# Substitutions in a minibinder against a Faecalibaculum recombinase

Target sequence: MKRIRSEPDGLKPDPWTALSELFQIPPCHSAQELEHQLLQLSQPVVFEAGDRSRLSREVLDVLESVQQKSDCIYVIWESRQKGCRM

Starting binder sequence: HNPNVPVGGPAGPSIPELKREYHRRMAELDKEEDKLSDKEFYERSANIHVDFIEKYVAARAALAAQ

Here is the predicted structure of the unmutated complex.
């Protein structure tokens, strides 16, 4: 199982390219491409995404979508909010 | 004698048991919240999550092999 972590501000200015590098997938240029590529992963990955307030709505939406649809992608948030629990 | 009785997970916990233990550990951590910095809380929370995820993935793999 792979454990990856984004640095503070590490997804700026281009979150799609940055996330593609972190997950070691082909370069993505949209939320739709990123979701498609992440859903193809077969090895479990835990992504420590950090503070939700630092991410755009579009990035949050794709990470939440993938977390719900994938058996392999698990996202950990710095927030204790209810939506961050298993 | 009954040789076809399924042996329920003697090698490891079931997924419901893993979820109960995860929630128990998170509840214990929540009691310490006022004593911990945000960074310390996050680190402990992340470790509880990773430990659950590792066991959950292993449990799912074991079920798929049956």
């Amino acid at each position: 199982m792979k454990r990856i972590r984004s640095e503070p501000d590490g997804l700026k200015p281009d979150p799609w390219t940055a996330l593609s590098e972190l997950f070691q997938i082909p370069p993505c240029h949209s939320a739709q491409e990123l979701e498609h590529q992440l859903l193809q992963l077969s090895q479990p990955v835990v992504f420590e995404a950090g503070d939700r307030s630092r991410l755009s709505r579009e990035v949050l939406d794709v990470l939440e979508s993938v977390q719900q649809k994938s058996d392999c992608i698990y996202v950990i948030w710095e927030s204790r909010q209810k939506g961050c629990r298993m | 004698h009954n040789p076809n009785v399924p042996v329920g997970g003697p090698a490891g916990p079931s997924i419901p048991e893993l979820k109960r233990e995860y929630h128990r550990r998170m509840a214990e951590l929540d009691k310490e919240e006022d004593k911990l910095s945000d960074k310390e809380f996050y680190e402990r929370s992340a470790n509880i999550h990773v430990d659950f995820i590792e066991k959950y993935v292993a449990a799912r793999a074991a079920l798929a092999a049956q």

The target was a resolvase/invertase-type recombinase catalytic domain-containing protein from Faecalibaculum, or possibly one domain of it. The site combined target strand residues, including Arg3, Val46, Tyr74 and Ile76, with loop residues such as Asp71, Glu78, Arg80, Arg85 and Met86. The 66-residue binder faced them with two helices. Structures and binding outcomes alike were in silico predictions from a model of the interface, not measurements.

## Helix 1 and the target's loop arginines

The first variant, with arginine in place of Glu33 and isoleucine in place of Phe52, underperformed the starting design in silico. Glu33 had formed a salt bridge with target Arg80, whereas the like-charged arginine only grazed target Gln81 and Lys82. On helix 2, Ile52 lost phenylalanine's contact with target Met86, and binder Tyr22 and His23 let go of that residue too. Either substitution could have been responsible.

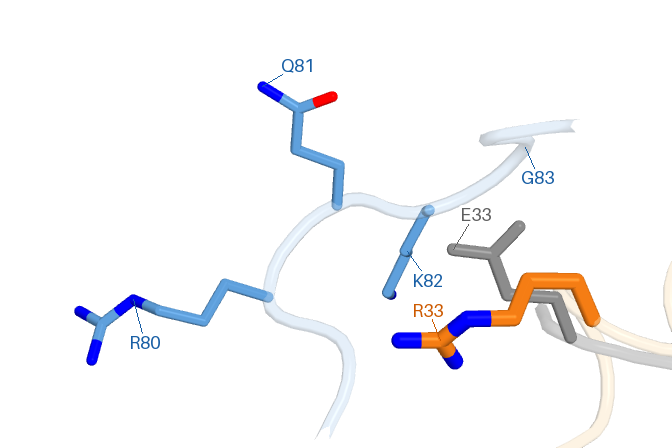
Arginine (orange) in place of Glu33 (gray), with target Arg80, Gln81 and Lys82 in blue. Dashes in these pictures mark polar contacts in a single prediction; some don't hold up in repeat predictions, and the text doesn't count them.

With glutamate in place of Asp30, predicted affinity was far lower. Asp30 had made a salt bridge from helix 1 to target Arg85, and the variant could not be placed reliably. Glutamate keeps the charge but adds a methylene group, which suggested that side-chain length mattered here.

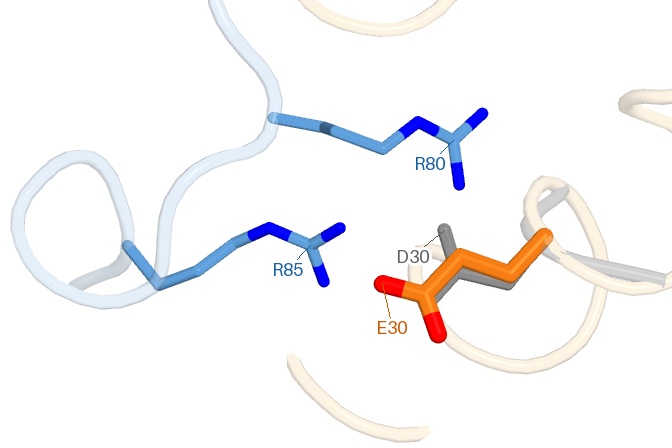
Glutamate in place of Asp30, laid onto the earlier design's pose, with target Arg80 and Arg85.

## Helix 2 near target Asp71 and Tyr74

Glutamine in place of Arg60 was expected to give a weaker binder. The arginine had rested against target Asp71 in a salt bridge, while the neutral glutamine only brushed target Tyr74. Losing the charge pair was the likely cost.

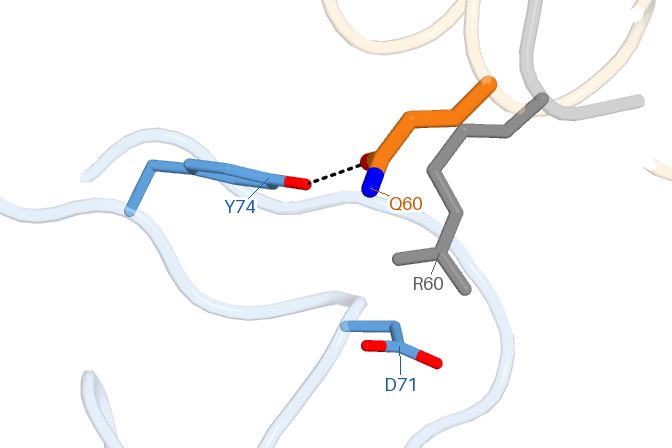
Glutamine in place of Arg60, with target Asp71 and Tyr74.

Phenylalanine in place of Tyr56 left predicted affinity about the same. Both rings lay against target Tyr74, so the hydroxyl seemed dispensable, although binder His23 lost its hydrogen bond to the backbone of target Met86. The starting sequence remained the working design.

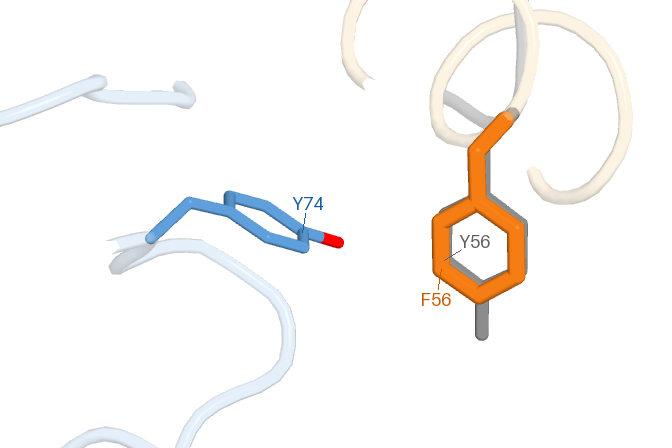
Phenylalanine in place of Tyr56, beside target Tyr74.

## Binder position 42 and other aromatic positions

A variant with phenylalanine in place of both Pro3 and Tyr42 outperformed the working design in silico. Loop position 3 had no lasting target contact before or after. On helix 2, Tyr42 had touched target Trp77 and Glu78, whereas Phe42 lay along target Glu78, Ser79 and Arg80. Binder Ile53 also gained contact with target Ile76. Removing the hydroxyl may have let the ring settle against the loop, though neither substitution was tested alone. Both were carried forward.

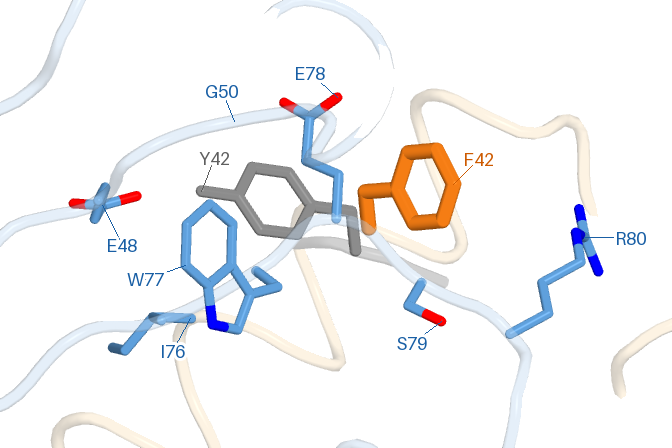
Phenylalanine in place of Tyr42, with target Trp77, Glu78, Ser79 and Arg80.

Serine in place of Gly8, tyrosine in place of Phe42 and lysine in place of Glu54 together lowered predicted affinity. The restored tyrosine hydrogen-bonded to target Glu48 and kept target Glu78, but left Ser79 and Arg80 of that loop. Position 8 stayed free, position 54 still touched target Met1, and binder His23 lost its hydrogen bond. The new polar contact apparently did not offset the other changes.

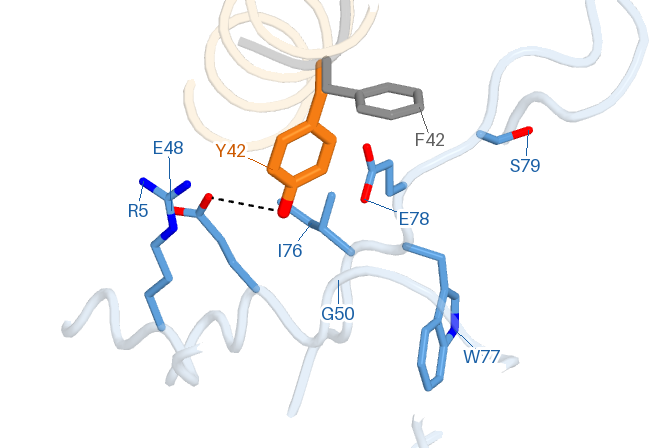
Tyrosine in place of Phe42, with target Glu48, Glu78 and Ser79.

Predicted affinity was much lower with lysine in place of Ala11, threonine in place of Tyr22 and tyrosine in place of Phe42. On helix 1, Tyr22 had leaned on target Arg85 and Met86 and hydrogen-bonded to the latter's backbone; the short threonine hardly reached that methionine. Tyr42 met target Trp77 and Glu78, and loop position 11 stayed free. The binder shifted, and its His23, Met26 and Asp30 lost their contacts, suggesting that Tyr22 had helped anchor the helix.

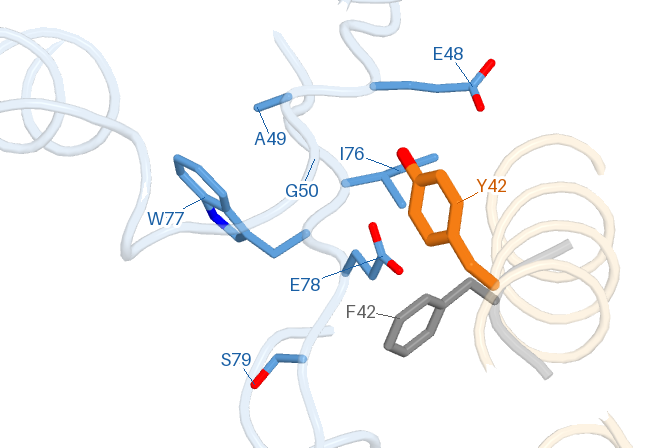
Tyrosine in place of Phe42, with target Trp77, Glu78 and Ser79.

The variant with glutamate in place of His23, tryptophan in place of Tyr56 and lysine in place of Ala62 underperformed heavily in silico. No dependable arrangement of the complex emerged. Glutamate could not ordinarily donate the hydrogen bond that His23 may have given target Met86, and tryptophan may have been too bulky beside target Tyr74. Ala62 had made no lasting contact.

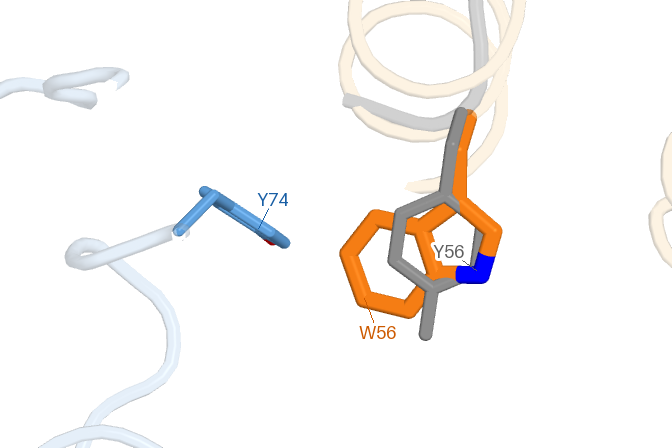
Tryptophan in place of Tyr56, laid onto the earlier design's pose, with target Tyr74.

Tyrosine in place of Phe42, alanine in place of Glu54 and methionine in place of Tyr56 were expected to make a weaker binder. Tyr42 again traded target Ser79 and Arg80 for a hydrogen bond to target Glu48. Ala54 still touched target Met1, but Met56 lost target Tyr74. Every return to Tyr42 had underperformed, though always alongside other substitutions.

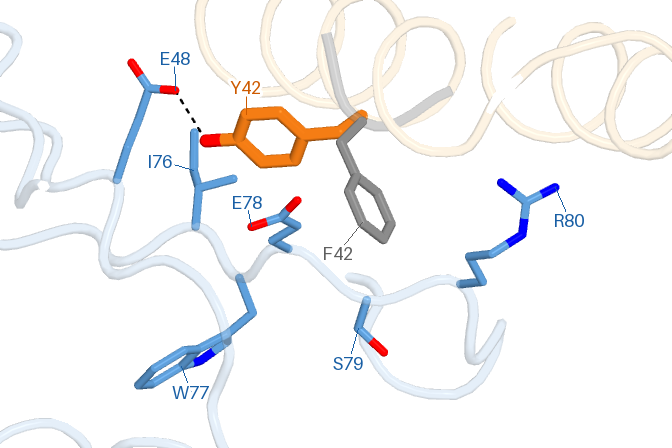
Tyrosine in place of Phe42, with target Glu48, Glu78 and Arg80.

## The hydrophobic face of helix 2

With tyrosine in place of His49, leucine in place of Ile53 and glycine in place of Arg60, predicted affinity was far lower. The variant's position was too uncertain to assign contacts. His49 had sat against target Ile76 and Met86, and Ile53 among target Met1, Val46, Tyr74, Ile76 and Met86. Reshaping both may have spoiled that fit, while glycine removed the salt bridge to target Asp71 and tends to loosen helices.

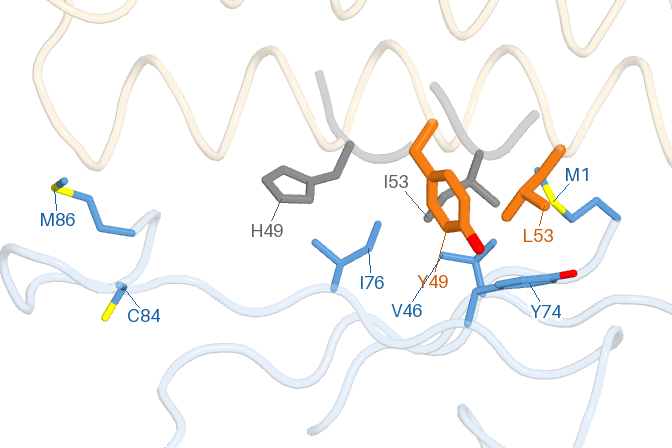
Leucine in place of Ile53 and tyrosine in place of His49, with target Val46, Tyr74, Ile76 and Met86.

Serine in place of Phe42, tyrosine in place of His49 and threonine in place of Val57 gave a variant that greatly underperformed in silico. It too lacked a reliable placement. Serine removed the ring beside target Glu78, tyrosine may have crowded target Ile76 and Met86, and threonine put a hydroxyl where valine had met target Pro44 and Tyr74. These effects could not be separated.

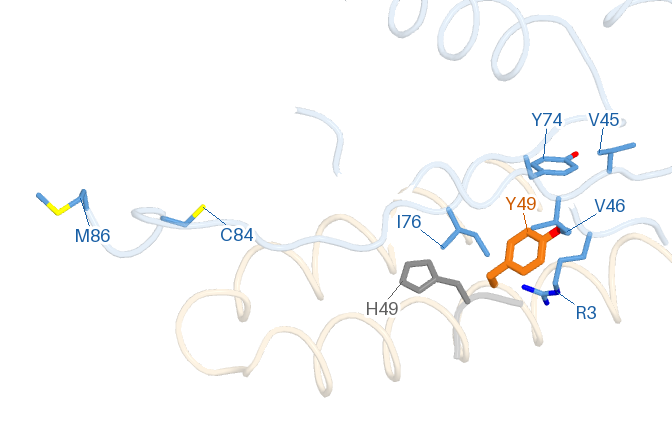
Tyrosine in place of His49, with target Ile76, Cys84 and Met86.

Predicted affinity was higher with glycine in place of Asn4, valine in place of Pro6 and leucine in place of Tyr56. Neither loop position held the target before or after, and Leu56 only skimmed target Tyr74. Binder Arg60 gained a hydrogen bond to that tyrosine, perhaps because leucine left room. Binder Glu33 and Leu36 gained backbone hydrogen bonds to target Arg80, while binder Asn47 lost its bond to target Arg3. The substituted residues' own contacts did not explain the gain. All three entered the working design.

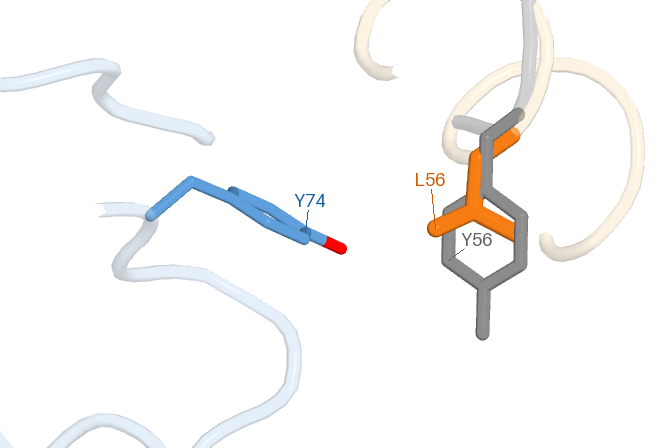
Leucine in place of Tyr56, beside target Tyr74.

A variant with glycine in place of Asp30, isoleucine in place of Phe42 and alanine in place of Phe52 was expected to be a much weaker binder. Its position on the target was unresolved. It lacked the charge that had paired with target Arg85, the ring along target Glu78 and Ser79, and the ring against target Met86, any of which could have mattered.

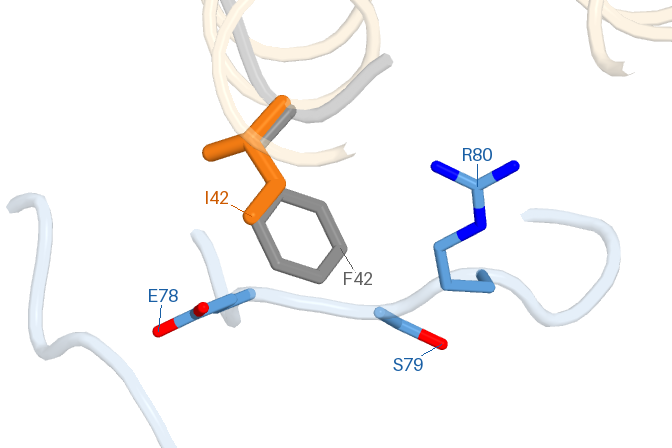
Isoleucine in place of Phe42, with target Glu78, Ser79 and Arg80.

Glutamine in place of Val50, tryptophan in place of Phe52 and leucine in place of Ile53 lowered predicted affinity sharply. No trustworthy complex was obtained. Val50 had touched target Arg3, and the other two had shared target Met86. Added polarity, a larger ring or altered branching could each have disturbed this face.

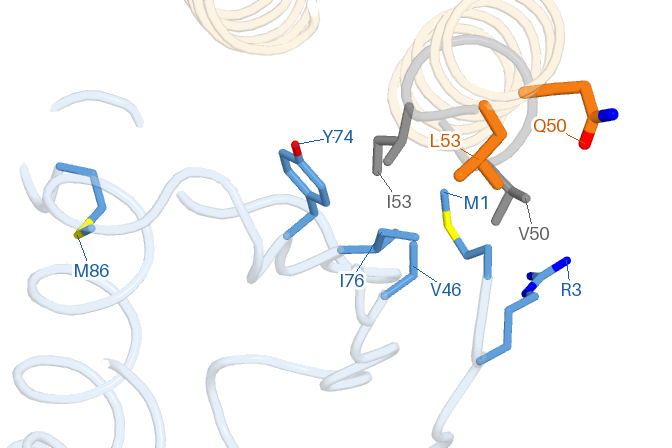
Leucine in place of Ile53 and glutamine in place of Val50, with target Arg3, Val46, Ile76 and Met86.

## The turn between the helices and target Arg80

With serine in place of Glu33, the variant outperformed the working design in silico. Glutamate had lain against target Arg80 in a salt bridge. Serine kept the backbone hydrogen bond to that arginine and added one from its hydroxyl. A short polar group may have fitted better, with binder Asp38 available to balance the charge. Ser33 was retained.

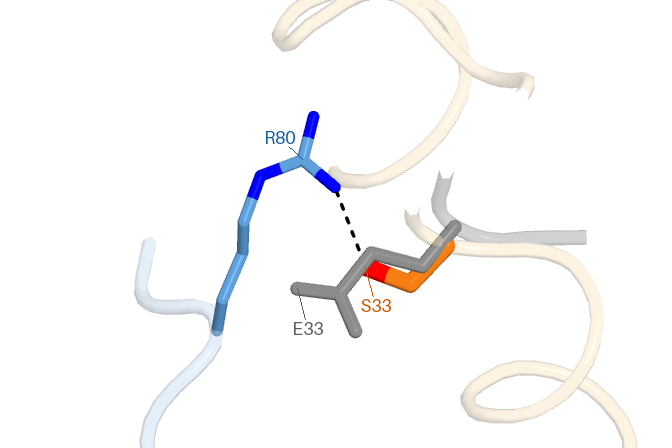
Serine in place of Glu33, with target Arg80.

With leucine in place of Asp38, predicted affinity was far lower. The aspartate, early in helix 2, had formed a salt bridge with target Arg80, and leucine merely rested against it. Binder Ser33 and Leu36 each lost a hydrogen bond to that arginine, and binder Tyr22 lost its bond to target Met86, although binder Asn47 regained target Arg3. The carboxylate probably held the arginine in position for its other partners.

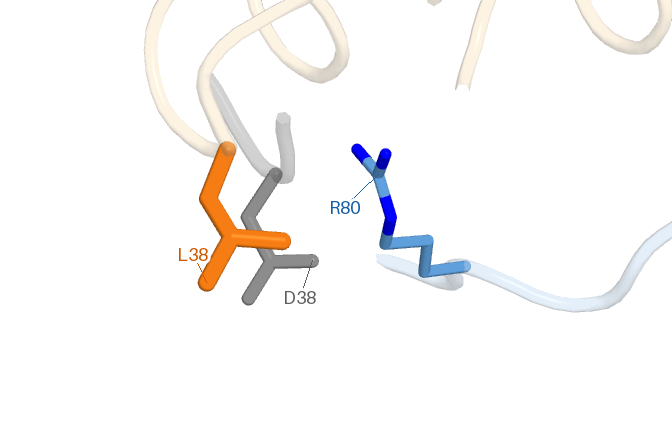
Leucine in place of Asp38, with target Arg80.

## The whole interface

The best design carried Phe3, Gly4, Val6, Ser33, Phe42 and Leu56, and was expected to be a far stronger binder than the starting design. Its interface was modelled with confidence.

Final binder sequence: HNFGVVVGGPAGPSIPELKREYHRRMAELDKESDKLSDKEFFERSANIHVDFIEKLVAARAALAAQ

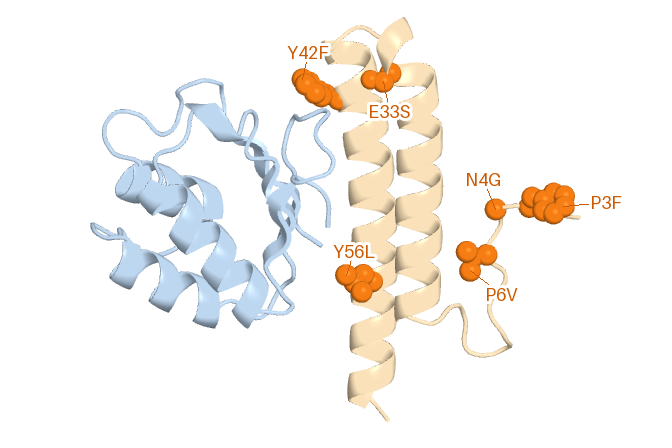
The final complex, with the target pale blue, the binder pale orange and side chains that differ from the start as orange spheres.

The predictions favored specific partners for the target's charges: binder Asp30 for target Arg85, binder Arg60 for target Asp71, and binder Asp38 with a small, polar Ser33 for target Arg80. Single substitutions supported each of these.

Evidence for the packing positions came mostly from combined substitutions and was less certain. It favored binder His49, Val50, Ile53 and Val57 over the target's strands, aromatic Tyr22 and Phe52 against target Met86, and phenylalanine at position 42 along target Glu78 and Ser79. Binder position 56 accepted phenylalanine or leucine.

The predictions argued against lengthening Asp30 or neutralizing Asp38 or Arg60. More tentatively, they disfavored a positive charge at binder position 33, a small residue at 22, tyrosine at 42 or 49, and reshaping Phe52 or Ile53.